Mutating a nanobody against a Luteitalea AraC/XylS-type protein

The target is an HTH araC/xylS-type domain-containing protein from unclassified Luteitalea, possibly just one domain of it.

Target sequence: MEAAVRQAATFVEANAEQPMSVDDIASACGLHVRTLYRNFNSEFRLSPKRYLRRCRLDRIRADLLVARPGLTVTTVAIRHGVTHLGRFAREYAAAFGEPPSATLRRAREAIGAPGAALAPTLPSGQ

Starting nanobody, numbered sequentially along the chain: QVQLVESGGGLVQAGGSLRLSCAASGSISDNSVMGWYRQAPGKQRELVAAIGYYGRPAYADSVKGRFTLSRDNAKNTVYLQMNSLKPEDTAVYYCNVFSPGIYWGQGTQVTVSS

Structure prediction before any mutation:
Amino acid sequence: MEAAVRQAATFVEANAEQPMSVDDIASACGLHVRTLYRNFNSEFRLSPKRYLRRCRLDRIRADLLVARPGLTVTTVAIRHGVTHLGRFAREYAAAFGEPPSATLRRAREAIGAPGAALAPTLPSGQ
Amino acid sequence: QVQLVESGGGLVQAGGSLRLSCAASGSISDNSVMGWYRQAPGKQRELVAAIGYYGRPAYADSVKGRFTLSRDNAKNTVYLQMNSLKPEDTAVYYCNVFSPGIYWGQGTQVTVSS
């Protein structure tokens, strides 16, 4: 059970940028769709479709954090197949507690200007 | 509230490999992104790789195909496998957690000799 669910999760993670149905996921791990739903909810507290959507959002967020010069939220979103930017922005904010533009701004601050952010900030809470 | 402990840096010949580890102590939400930045002397800090709680990692173009980032959510630990190392990979590597805050490790030196 856990091995098959982990295999399914790995398949989803590896293929999140591609079109994928719940049937595709079930086939990849040798499970019936109903069993896949039950096991995903038990293991991750997410449906397979919500897990896929979250993997896509996580990938977009990771790309925003790379913060390549000239990168915009729109260019990253289009690269990952987003067709409805308003819906995307709401889904992103619900998942991460901030809009994607805020992630990009914070990523650029983390890269920092020379001299101002060279030393690591220790997370000691002091 | 998050403390990061890095290990695995060192001196290595060009073409060699190193594996960096970063363990986070304290609470990390599933909204977090963990990853690695690096900074060479006199250079701007740059992201090397980052990975969310779910999904696949993202990489800087300069390391894509040579470095692999993975995350063990049960241990709140990320691993950076660095293969085919080049002298230009020489830098201090910093673990980072991007959560409701930005947390940094102390840095670990990676030196690649020719």

None of these binders was made or tested, so all structures and binding effects are predictions.

Predicted affinity following Y54V, in the binder's CDR2, turned out lower than for the starting design, which served as the reference. The mutation traded a large aromatic side chain for a short, branched one. Neither sequence could be placed reliably on the target, so the drop could not be traced to a contact.

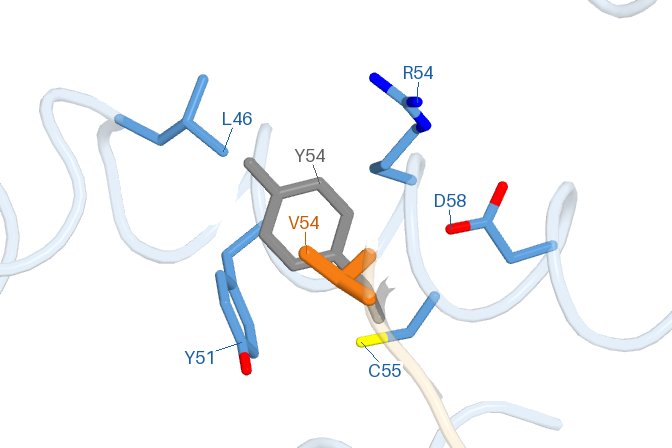
Y54V near target L46, Y51, R54, C55 and D58, with the old side chain in gray, the new one in orange and target residues in blue. The close-ups each come from a single predicted structure, whose polar contacts are dashed; the description keeps to bonds found in a majority of the models.

Modelled affinity after Y54W was reduced. Tryptophan kept the position aromatic and added a second ring, but the binding mode remained uncertain. Neither shrinking nor enlarging the tyrosine had helped.

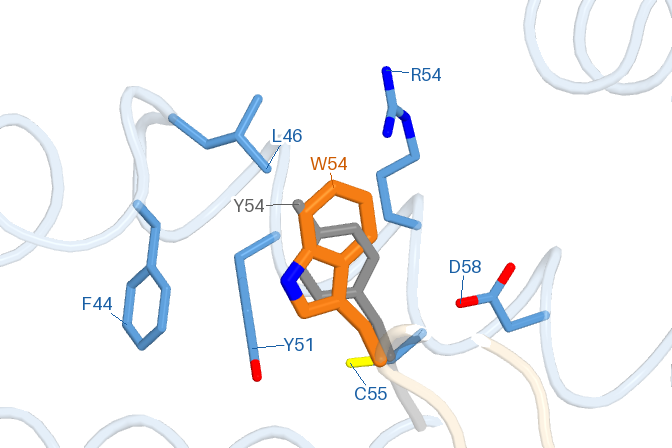
Y54W with target F44, L46, Y51, R54, C55 and D58.

Binding under V33L+G55I was predicted to be impaired. Both mutations added hydrophobic bulk, in CDR1 and CDR2 respectively, and losing a glycine also limits how a loop can turn. With no dependable model of the complex, I could not say which mattered.

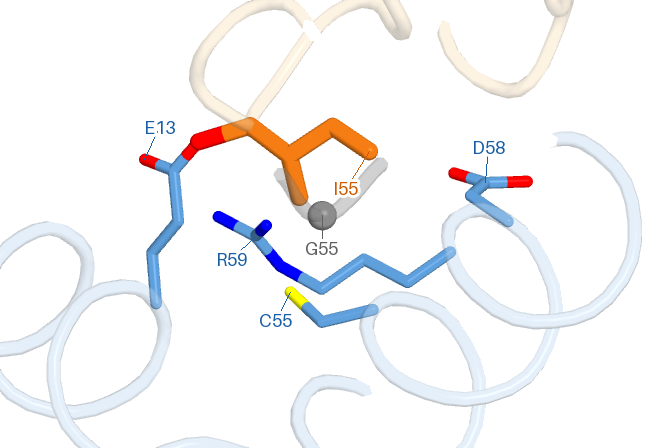
G55I with target E13, C55, D58 and R59.

For the binder carrying N31A+Y54S+G55K+G101L, computed association was less favorable than for the reference. This variant touched all three CDRs, removing an amide and an aromatic ring and replacing two glycines. It also failed to settle on the target, leaving no contacts to interpret.

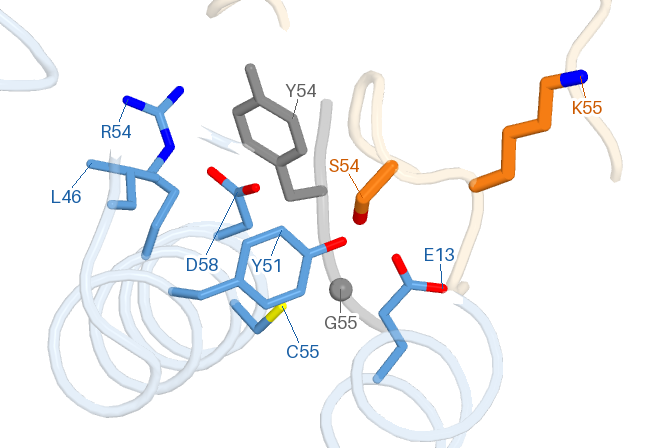
Y54S and G55K with target E13, L46, Y51, R54, C55 and D58.

In silico, the affinity of the Y53S+R56S variant declined. Two small serines took the place of a ring and a positive charge in CDR2. The placement was again too uncertain to explain the result, and the starting design remained the reference.

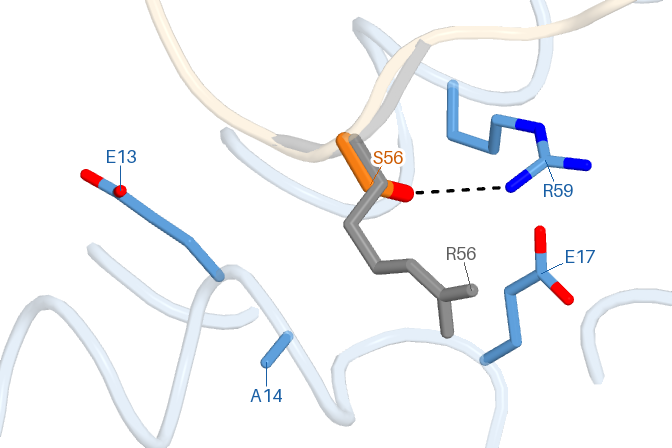
R56S with target E13, A14, E17 and R59.

Y59G+G101Q left the binder's predicted hold on the target tighter, and this variant became the reference. It also gave a credible binding mode. In CDR2, the backbone of G59 hydrogen-bonded to target R68, a loop residue, while Q101 in CDR3 only grazed target R106. Removing the bulky tyrosine may have let CDR2 approach the surface, although the two mutations were not tried separately.

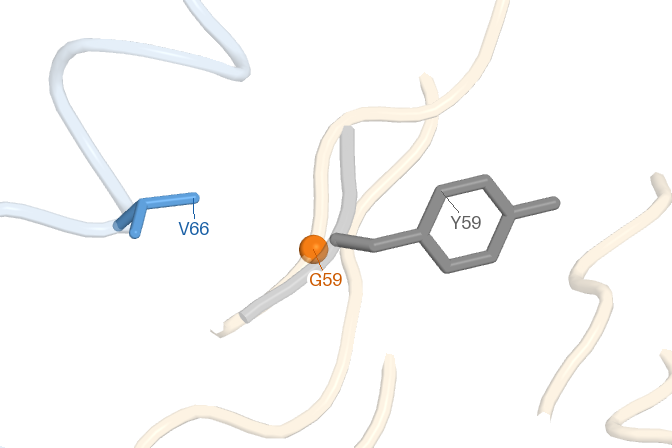
Y59G with target V66.

Predicted affinity following Y53E+G55E+G59A+F98W turned out far lower, and the binding mode became uncertain again. In the reference, the backbone of binder Y53 had bonded to target D58, and binder G55 had brushed target E13 and C55. Two new glutamates near those acidic residues plausibly caused repulsion. Binder F98 had rested against target R61, L65 and R106, where tryptophan may have been too large, and the G59 bond to target R68 could no longer be confirmed. No single mutation could be blamed.

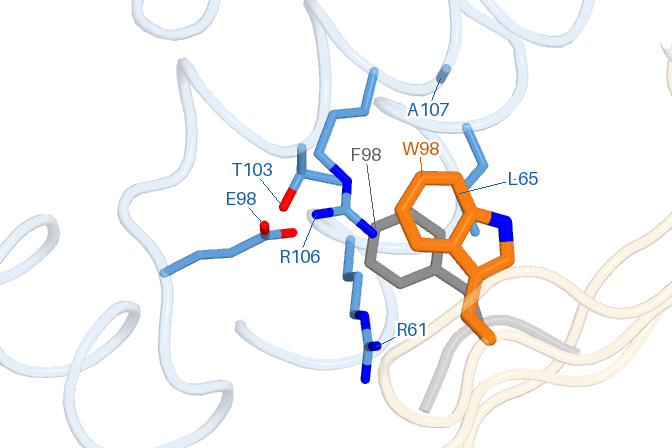
F98W with target R61, L65, E98, T103, R106 and A107.

Modelled affinity after Y54L+A58K was sharply reduced, again with no reliable placement. Binder Y54 had lain against target Y51, R54, C55 and D58 along a helix, with its backbone bonded to D58. Leucine is hydrophobic too, but lacks a flat face to lay on such a surface. Binder A58 had sat against target A62 and D63, and lysine there brought a positive charge close to target R59. Either change could have done the damage.

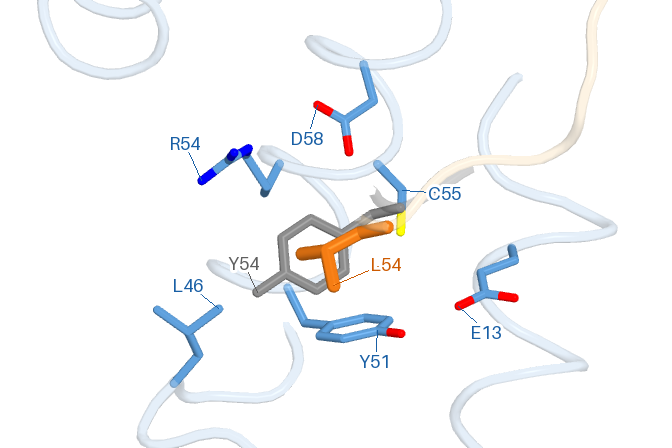
Y54L with target E13, L46, Y51, R54, C55 and D58.

Binding under F98Y, in CDR3, was predicted to improve. The phenylalanine had only leaned on target R61, L65 and R106, whereas tyrosine lay against target E98 and R106 and hydrogen-bonded to both. The added hydroxyl likely suited this site because it offered polar partners right beside a surface for the ring. Elsewhere, binder N31 gained a backbone bond to target R61 and W104 met target A110, while binder Y94 lost touch with target L118 and P100 lost its backbone bond to target R106. F98Y was carried forward.

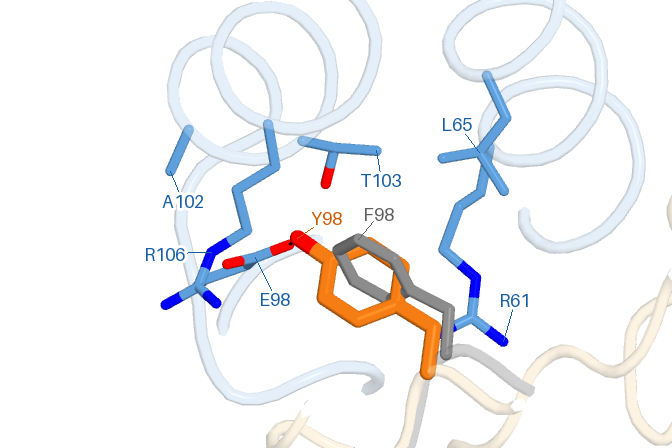
F98Y with target R61, L65, E98, A102, T103 and R106.

For the binder carrying N31K+Y53F+A58M+G59A, computed association was on par with the reference, which stayed in place. Binder K31 and F53 kept the backbone bonds to target R61 and D58, as one would expect of bonds that do not use the side chain. K31 added contact with target A95, and M58 reached beyond target R59 and A62 to D63 and H80. Against that, binder A59 lost the glycine's faint contacts with target V66 and R68, and binder I102 and W104 came away from target R106 and A110. The gains and losses may simply have cancelled.

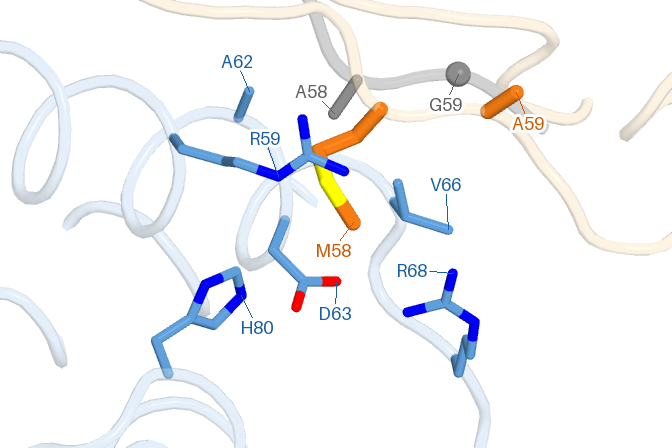
A58M and G59A with target R59, A62, D63, V66, R68 and H80.

In silico, the affinity of the N31R+Y54F variant improved, making it the reference. In CDR1, R31 kept the backbone bond to target R61 and covered target A95 as well as F96. Those two lie at the end of a helix, where exposed carbonyls can welcome an arginine. Binder F54 matched the tyrosine's contacts with target L46, Y51, R54 and C55 and its backbone bond to D58, so the hydroxyl looked dispensable. Binder R45 picked up target L118, but binder D30 lost a salt bridge to target R54, and Y37 and I102 lost contact with target A110 and R106. The credit belonged to the pair.

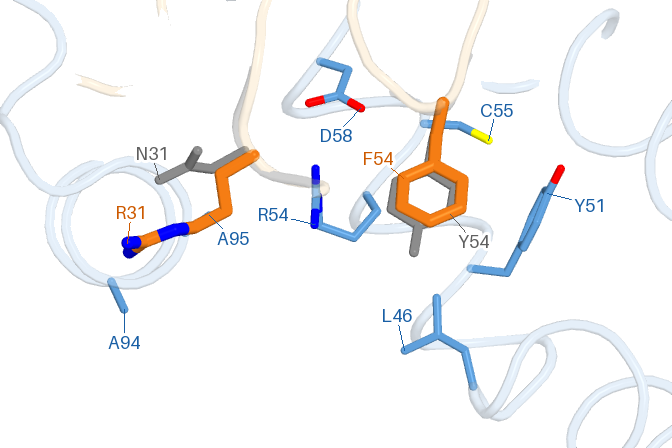
Y54F and N31R with target L46, Y51, R54, C55, D58, A94 and A95.

V33A left the modelled grip on the target tighter and was kept. Valine in this CDR1 position had pressed against target R61 and L65, which alanine only skimmed, but binder A50 and Y98 now both reached target L65. My reading is that the smaller side chain let its neighbors close around that leucine. This came despite lost contacts from binder R31 to target F96 and from R45 to target L118, and the loss of the Y53 backbone bond to target D58.

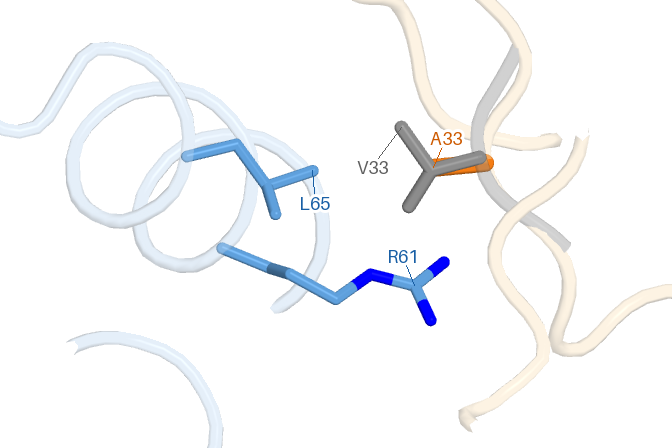
V33A with target R61 and L65.

Predicted affinity following Q101R turned out lower. Neither glutamine nor arginine at this CDR3 position made a lasting contact with the target, and the only other change was a new contact between binder F54 and target D58. The contacts did not explain the decline, and the mutation was dropped.

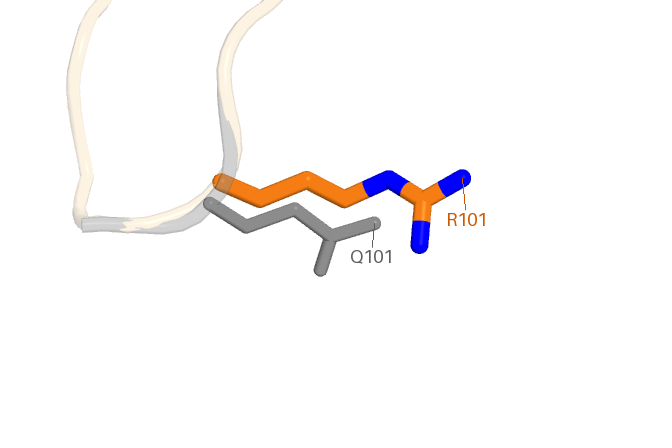
Q101R, with no target residue close enough to be drawn.

Modelled affinity after D30Y+P57E was greatly reduced. Binder D30 in CDR1 and P57 in CDR2 had made backbone hydrogen bonds to target R54 and R59 respectively. Tyrosine merely rested against R54 and glutamate hardly reached R59, despite its complementary charge. Binder Y98 also stopped lying against target R106, although Y53 regained its bond to target D58. Proline may have held the backbone in shape, and aspartate may have suited the nearby arginine, but the pair could not be separated.

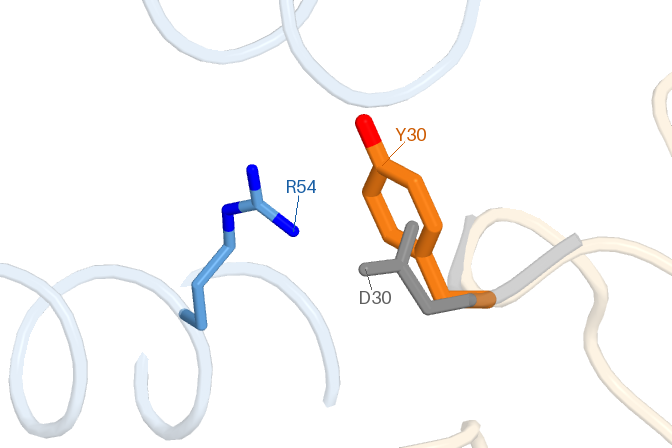
D30Y with target R54.

Binding under R31D+S32F+A33V+G59H was predicted to be severely impaired. Binder D31 kept the backbone bond to target R61 but lost the arginine's contact with target A95, including a hydrogen bond to its backbone that a short acid is poorly equipped to make. Binder F32 lost the serine's backbone bond to target R61. V33 pressed on target R61 and L65 again, and binder A50 shifted from target L65 to A62, reversing part of the earlier gain. H59 preserved the backbone bond to target R68, which pointed toward CDR1 as the likelier problem. A restored salt bridge from binder D30 to target R54 and the Y53 bond to target D58 did not compensate.

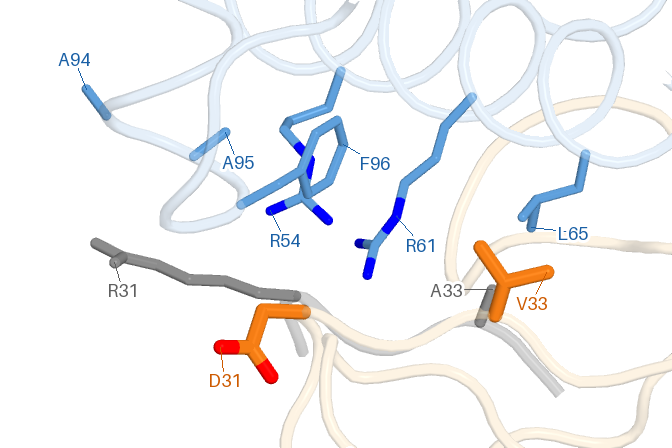
R31D and A33V with target R54, R61, L65, A94, A95 and F96.

For the binder carrying I28L+P100D+Q101R+Y103V, computed association was more favorable, and all four mutations entered the reference. In CDR3, P100 had rested on target E98, whereas D100 made a backbone bond to target R106, with its negative charge plausibly welcome near that arginine. Binder R101 only brushed R106, and positions 28 and 103 had no stable target contact before or after. Binder R31 regained target F96, and Y53 and F54 gained contacts with target D58. Since Q101R alone had been unfavorable, the benefit presumably came from the other mutations or their combination, with P100D the most visible candidate.

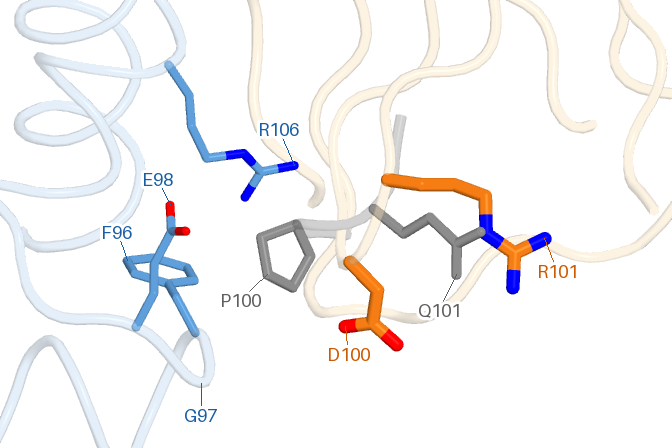
P100D and Q101R with target F96, G97, E98 and R106.

In silico, the affinity of the R56Y+G59D variant declined, so it was not kept. Binder R56 had lain against target E13, though close to the like charge of target R59. Tyrosine removed that repulsion but only grazed target E13, A14 and R59, and binder P57 lost its backbone bond to R59. Binder D59 made a backbone bond to target R68, where glycine had just skimmed target V66, but binder K64 now sat near the positive R68. The arginine at 56 may have been worth its awkward neighbor, though neither mutation was isolated.

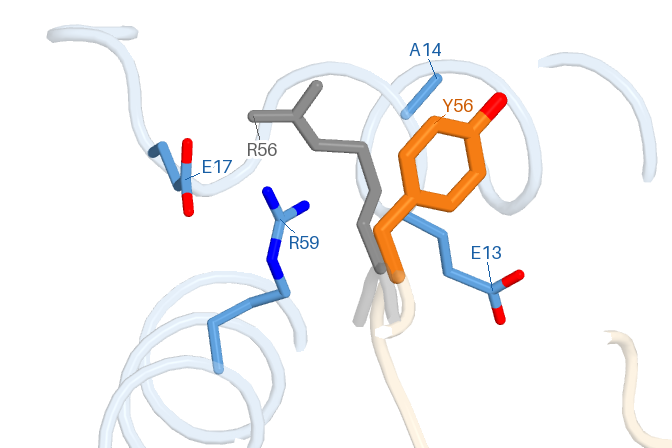
R56Y with target E13, A14, E17 and R59.

The best design overall was therefore the starting nanobody with I28L+N31R+V33A+Y54F+Y59G+F98Y+P100D+G101R+Y103V. It was predicted to bind far better than the start, with a confidently modelled interface.

Final sequence: QVQLVESGGGLVQAGGSLRLSCAASGSLSDRSAMGWYRQAPGKQRELVAAIGYFGRPAGADSVKGRFTLSRDNAKNTVYLQMNSLKPEDTAVYYCNVYSDRIVWGQGTQVTVSS

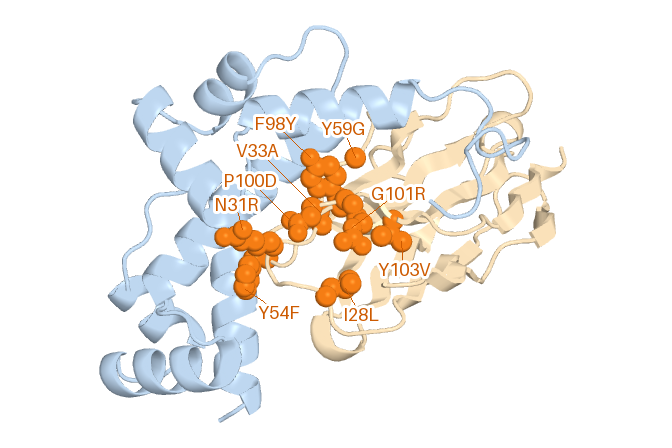
The whole final complex, with the target in pale blue, the binder in pale orange and side chains that differ from the start as orange spheres.

The predictions favored a binder that followed the target helix from R54 to V66 with backbone hydrogen bonds. Binder D30 bonded to target R54, Y53 and F54 to D58, P57 to R59, and R31 and S32 to R61. In CDR3, S99 and D100 held target R106 the same way. The framework contributed too, with binder L47 on target L65 and V66, D61 in a salt bridge with target R68, and Y37, R45 and W104 around target A110 and I111.

For side chains, the best-supported preferences were tyrosine at binder 98, bridging target E98 and R106, and a small alanine at 33, apparently leaving room around target L65. Position 54 seemed to want a single aromatic ring against target L46, Y51, R54 and C55. Combined mutations gave weaker support for arginine at 31 toward target A94 and A95, aspartate at 100, glycine at 59 and keeping arginine at 56 beside target E13. The predictions disfavored valine or tryptophan at 54 and Q101R on its own. Less certainly, they argued against acids at 31, 53 and 55, bulk at 32 and 33, and replacing D30 or P57, since the backbone bonds in these loops appeared easy to disturb.